# A nanobody against a Trm112p-like protein

The target is a Trm112p-like protein from Eutetramitia. Its binding site combines a largely hydrophobic helical surface with neighbouring loops and a charged rim.

Target sequence: MRLLVHNMMCCLKCESFPLKIEATEVENEEQDENKEFILNVLQRIDYDALKSAASNLSIEGLPESLPENVGENEAAMKSLHKLLLELQVRNGELVCTNPSCGRRYPIKDRIPNMVLRDDEVSELKK

Starting nanobody (VHH): QVQLVESGGGLVQAGGSLRLSCAASGFTQSKFFWYWYRQAPGKEREWVAAIFVLFGLVEYADSVKGRFTISRDNAKNTVYLQMNSLKPEDTAVYYCYVMTLLHYWGQGTQVTVSA

Co-folded model of the target and the binder:
């Protein structure tokens, strides 16, 4: 699972956002630099949720806020490249942080399972 | 109301190809993840491929990587799954799913790969 994917996911049961990441295996896949892509993405994501994801993974180096000229900050862009393009959560769980929900979604082989079982779908439609 | 309609399933010999389509109606947002899932008889529904249209991001299950390609028609609200080098273990009902506040599933399309 990429952190961009995580940034767009909410709990399917209660809509809480962001989901907590409980990773058991994290990997990095080397990618070519793409500054234009990163800058485009930063205009469209929830940066607080990205910081929350980085905290869940014990990853440091993100700036507290995104200045308009972040593209000129080589260190910040290098950290964002690793987090947005190279980092994969291979295995673990996504956990709803709503205390009355606590729904868990497994991450298996880089793929979050956001599918409800048939009996769970029937209950939600009621 | 959101509706998802899959098409393009059928019977094919091993090594063959199929192209699945998922047409959506009843929503205009392109921010959501589009998923292909599959379910073989007696198994849980499993994730196969995803596209995040806004960023052009695609993800694949390891079992289909290099064989399957997910794409979108820019002029249509339609997502495709090109399935090449099909194997008997790819036999399943393939479902289109859009992750939103609600759960929108298509009815599924049967893919059968004969040895």

Residues are numbered sequentially along each chain, not by an antibody scheme. All structures and binding effects here are computed, not measured. A script chooses the replacements, and each variant is built from and compared with the incumbent, the best design so far.

## CDR loops at the target's helices

Q: What do F55V and T100I do to binding?

A: They weaken predicted binding. In CDR2, F55 rests against target M8, F37, V41 and R44, while T100 in CDR3 only grazes target L12. The variant cannot be placed reliably, but valine plausibly covers too little of that helical patch.

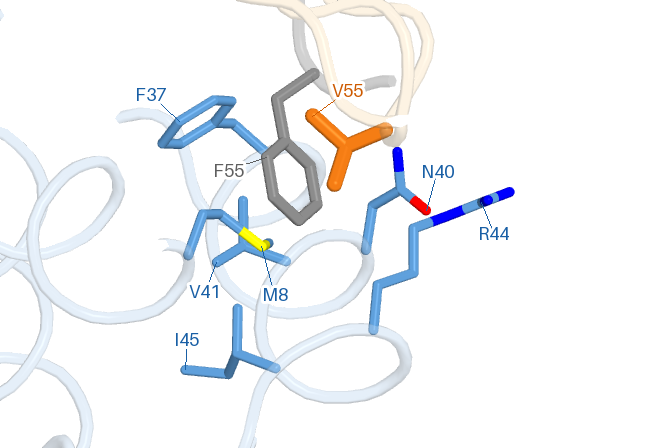
F55V beside target M8, F37, V41 and R44, with the old side chain gray, the new one orange and target residues blue. The close-ups each come from a single predicted structure, whose polar contacts are dashed; the description keeps to bonds found in a majority of the models.

Q: Is the F55S, T100A, L101V variant likely to gain or lose affinity?

A: It is likely to lose affinity, and its pose is uncertain. T100 and L101 hardly reach the target, so suspicion falls on trading the F55 ring for a small polar group.

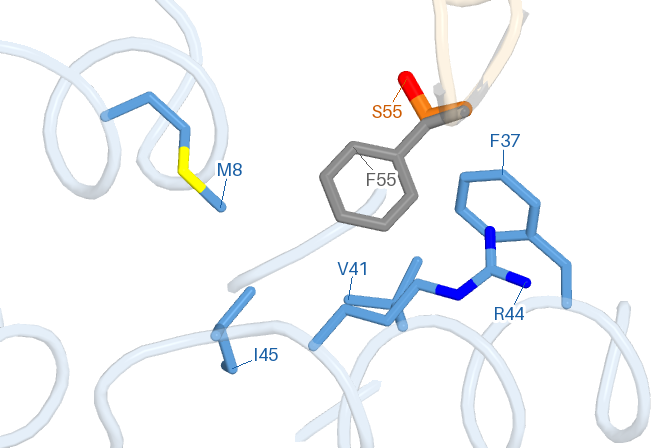
F55S, with the variant laid onto the earlier design's pose, near target M8, F37, V41 and R44.

Q: What happens to affinity when F33V and L57T are introduced?

A: Predicted affinity falls. F33 in CDR1 lies against target V5, M8 and M9, and L57 in CDR2 touches target L4. No dependable pose emerges, though shorter side chains may leave this greasy surface exposed. The starting design remains the incumbent.

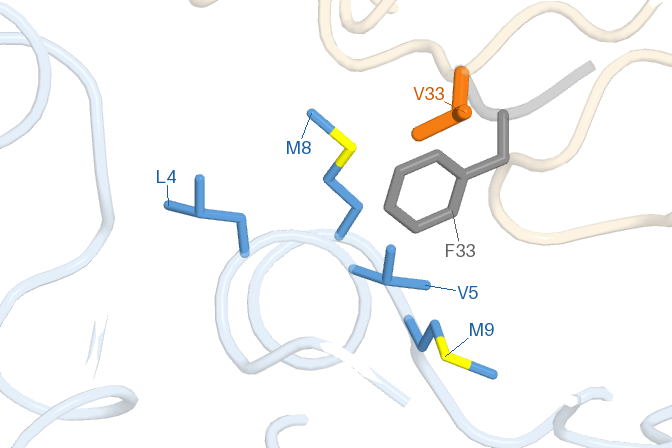
F33V with target L4, V5, M8 and M9.

Q: Does the L57I, M99V, L101R variant bind more or less avidly than the incumbent?

A: More avidly, by prediction, and all three replacements are kept. I57 holds target L4 and adds R2. In CDR3, V99 retains target M114 but gives up M9 and L12, and R101 brushes the target only lightly. Elsewhere, binder F55 trades target F37 for I45, while target R110 gains a salt bridge from binder E59 and a backbone hydrogen bond from Y60. Those polar links may explain the gain, but no single replacement can claim it.

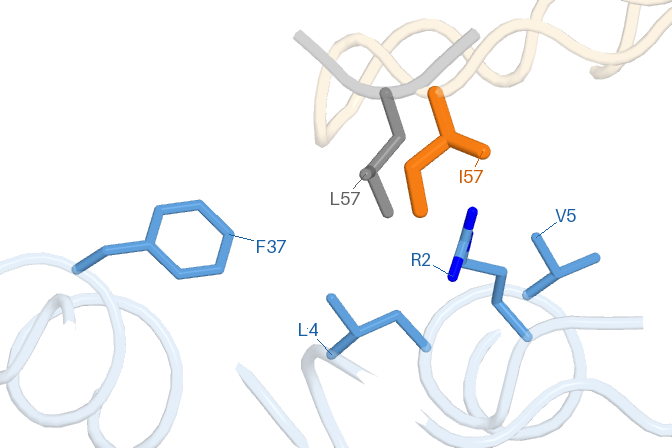
L57I with target R2, L4, V5 and F37.

## The hydrophobic centre and its charged rim

Q: What do F33Y, F52I and E59R do to binding?

A: They greatly weaken predicted binding, leaving no trustworthy pose. F33 touches target M8 and M9, and F52 in CDR2 touches target V5. E59, also in CDR2, forms salt bridges with target R2 and R110 and hydrogen bonds to Q88. An arginine there would probably turn attraction into repulsion.

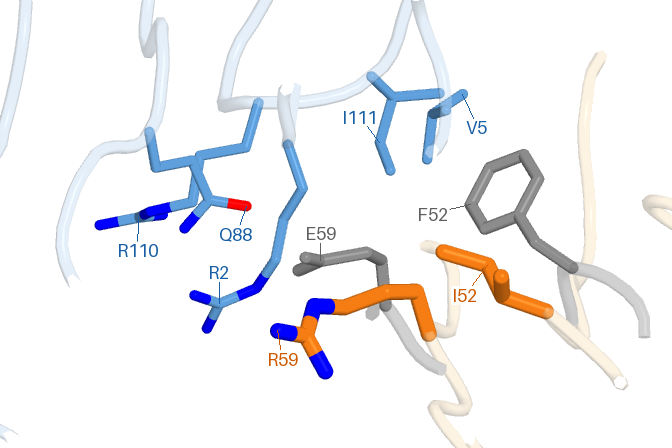
E59R and F52I with target R2, V5, Q88, R110 and I111.

Q: Is affinity likely to rise or fall with F33N, F52W and E59A?

A: It is likely to fall. W52 keeps target V5 and adds M8, but N33 loses target M9 and scarcely meets M8. A59 cannot make glutamate's salt bridges or hydrogen bond, and binder Y60 loses its bond to target R110. These losses apparently outweigh anything the larger ring offers.

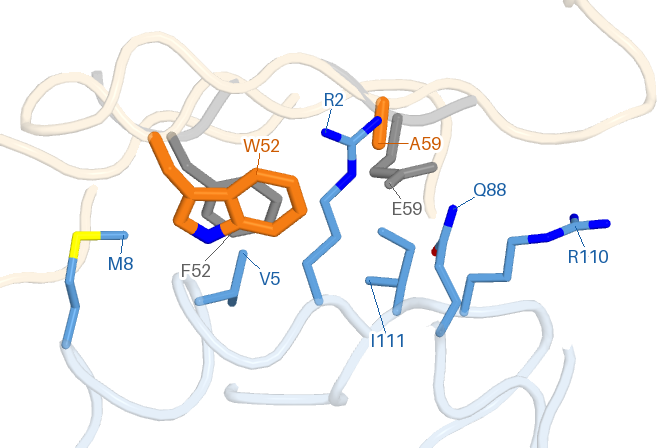
F52W and E59A with target R2, V5, M8, R110 and I111.

Q: What happens to affinity with A50P and F52I?

A: Predicted affinity drops, and the pose is unresolved. A50 in CDR2 just reaches target I111, while F52 sits on target V5. Isoleucine may fit less well than a flat ring, but this pair cannot separate that effect from the proline's.

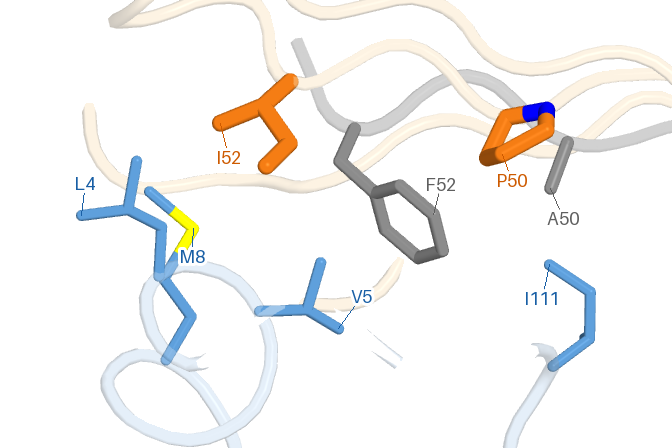
F52I and A50P with target L4, V5, M8 and I111.

Q: Does the F52S, E59D, R101S variant bind more or less avidly?

A: Far less avidly, in the prediction, with no reliable placement. Serine removes the ring against target V5, and aspartate keeps the charge but may be too short to bridge target R2 and R110. R101 has only glancing contacts to lose, with target L12 and E15.

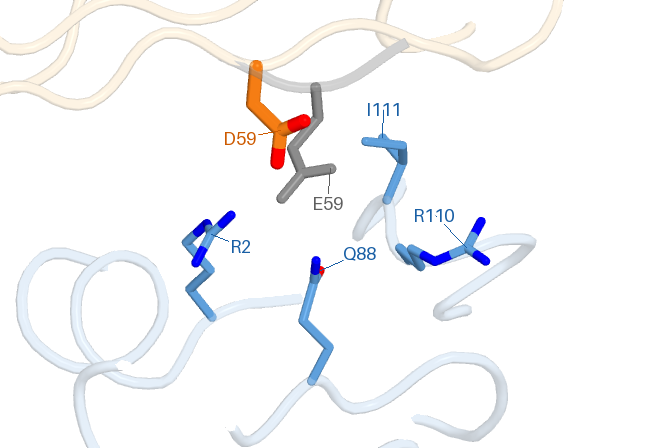
E59D with target R2, Q88, R110 and I111.

## CDR3, CDR1 and the surrounding surface

Q: What do F33S, Y97N and R101L do to binding?

A: They sharply weaken predicted binding. Y97 in CDR3 lies against target M114 and V115 and hydrogen bonds to the M114 backbone, a reach asparagine probably lacks. Serine strips the ring from target M8 and M9, and leucine removes a positive charge near target E15. Without a credible pose, blame stays shared. The L57I, M99V, L101R design remains the incumbent.

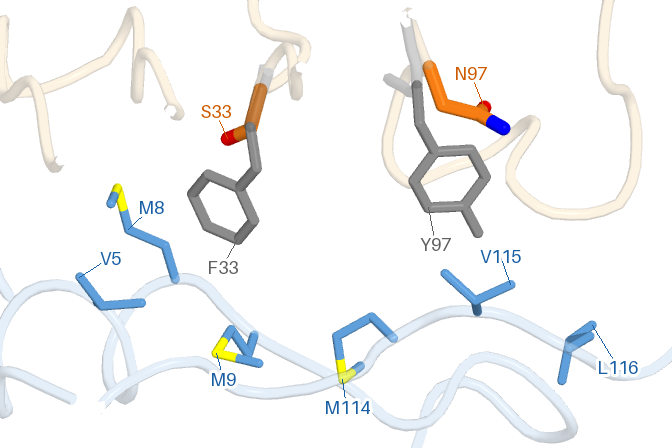
F33S and Y97N with target M8, M9, M114 and V115.

Q: Is the V53G, H103Q variant likely to gain or lose affinity?

A: It is likely to gain, and becomes the incumbent. Q103 in CDR3 keeps histidine's contact with target L116, adds V121 and hydrogen bonds to the L116 backbone. Its flexible amide seems well suited to that exposed main chain, though G53 in CDR2, now skimming target M8, may also contribute. Binder R101 settles against target E15, while binder L54 and Y97 lose packing on target M8 and M114, respectively.

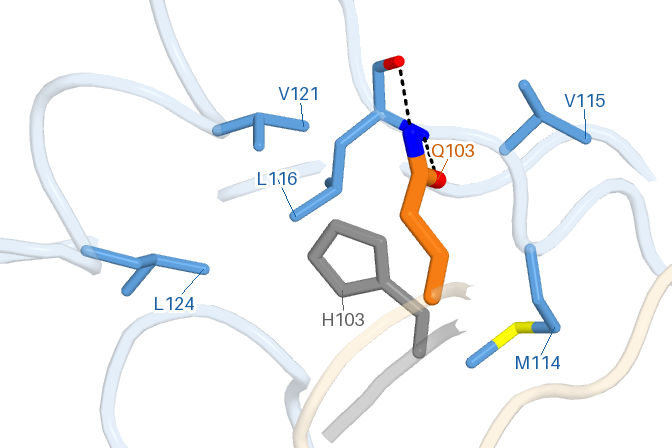
H103Q with target M114, V115, L116, V121 and L124.

Q: What happens to affinity when F33H, A50P and L54E enter together?

A: Predicted affinity rises, and all three carry forward. H33 gives up target V5 but keeps M8 and M9 and hydrogen bonds to the M8 backbone, which phenylalanine's ring cannot do. P50 sits more firmly on target I111. E54 in CDR2 turns leucine's nonpolar contact with target R44 into a salt bridge. Each could help, and proline's success in this company suggests that F52I caused the earlier pair's decline.

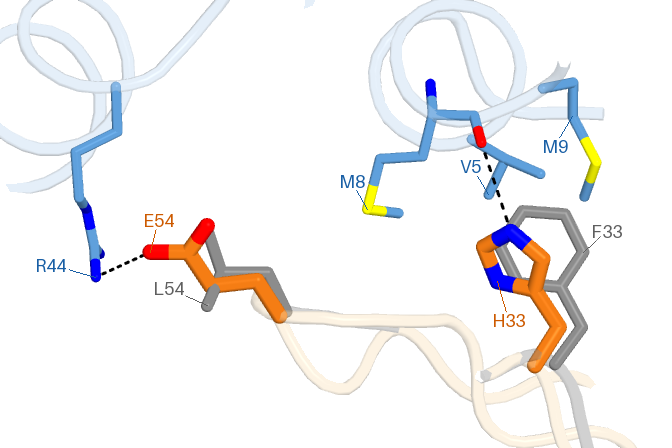
F33H and L54E with target V5, M8, M9 and R44.

## In and around CDR2

Q: Does the P50F, F52Y, F55L variant bind more or less avidly?

A: Much less avidly, as modelled. F50 moves from target I111 to V5, and Y52 touches target M8 in place of V5, M9 and I111. L55 abandons phenylalanine's broad contact with target L4, M8, V41, R44 and I45 for a faint touch on R44. Binder Y35 also loses its hydrogen bond to the target P112 backbone. Hydrophobicity alone seems insufficient, with shape mattering too.

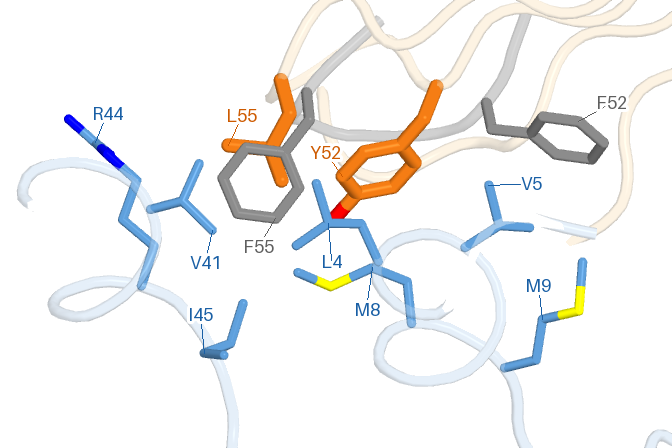
F55L and F52Y with target L4, V5, M8, M9, V41 and R44.

Q: What do Q29S and W34V do to binding?

A: They strengthen predicted binding and join the incumbent. Neither CDR1 position contacts the target steadily, before or after. Elsewhere, binder V99 picks up target M114, and R101 meets target L12 and hydrogen bonds to its backbone, while the salt bridge from binder E54 to target R44 disappears. The effect appears indirect, and the contacts do not reveal its cause.

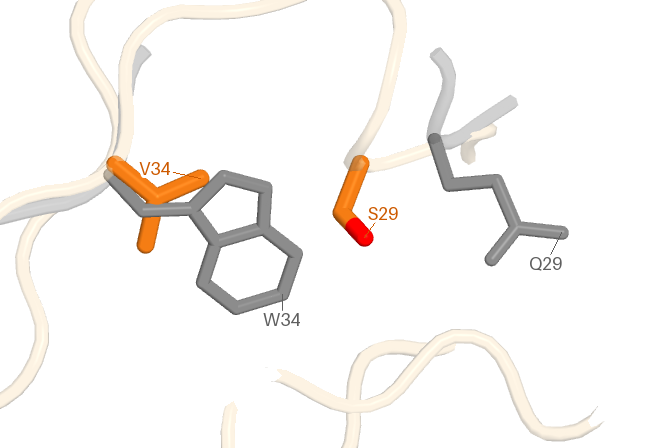
Q29S and W34V, with no target residue close enough to draw.

Q: Is the G56N, V58P variant likely to gain or lose affinity?

A: It is likely to gain, and takes over as incumbent. Neither original CDR2 residue has a steady target contact; N56 still has none, and P58 merely grazes target R2. However, binder E54 regains its salt bridge with target R44, and binder F55 and I57 reach target F37. A more constrained loop may position these neighbours better.

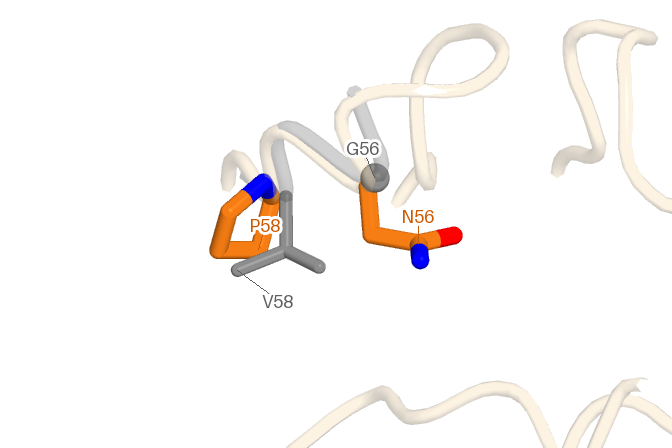
V58P and G56N, with no target residue close enough to draw.

Q: What happens to affinity with F52E and P58K?

A: Predicted affinity falls steeply, and no convincing pose remains. F52 nestles among target V5, M9, I111 and P112, where burying a charge is probably costly. Lysine removes proline's constraint and may put positive charge near target R2. The incumbent stands.

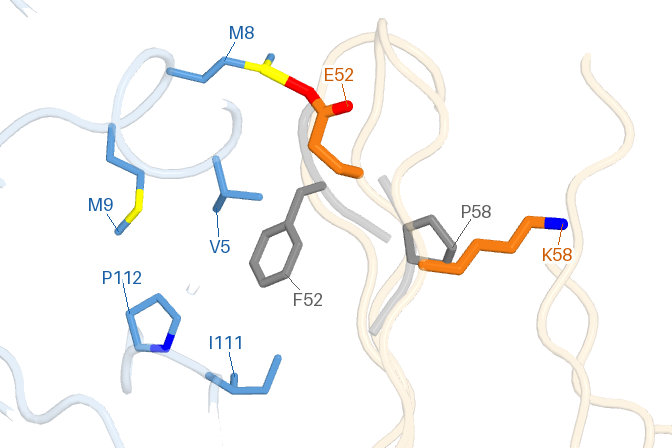
F52E and P58K with target V5, M8, M9, I111 and P112.

## What this target wants

The best design carries Q29S, F33H, W34V, A50P, V53G, L54E, G56N, L57I, V58P, M99V, L101R and H103Q. Its predicted binding is far better than the start's, with a confidently modelled interface.

Final sequence: QVQLVESGGGLVQAGGSLRLSCAASGFTSSKFHVYWYRQAPGKEREWVAPIFGEFNIPEYADSVKGRFTISRDNAKNTVYLQMNSLKPEDTAVYYCYVVTRLQYWGQGTQVTVSA

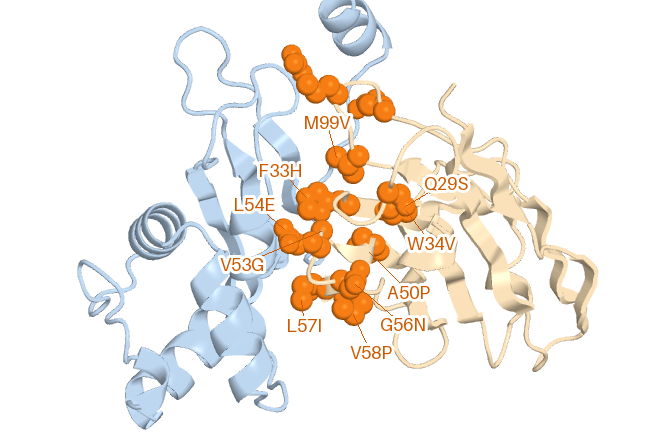
The whole final complex, with the target pale blue, the binder pale orange and side chains that differ from the start as orange spheres.

The predictions favor a hydrophobic centre: binder F52 against target V5, M9, I111 and P112, and binder F55 across the helical patch around target M8, F37 and V41. Binder P50 and I57 flank these rings, and H33 combines packing with a backbone hydrogen bond.

At the rim, they favor acidic side chains facing target arginines: binder E59 for R2 and R110, D62 for R90 and R110, and E54 for R44. In CDR3, they favor Y97 and Q103, which pair packing with hydrogen bonds to the target M114 and L116 backbone, and R101, which ends up in a salt bridge with target E15.

The predictions argue against replacing F52 or F55, even with other hydrophobic residues, against shortening, neutralising or reversing E59, and against small side chains at binder position 33. Every variant changes several residues at once, so these preferences remain inferences.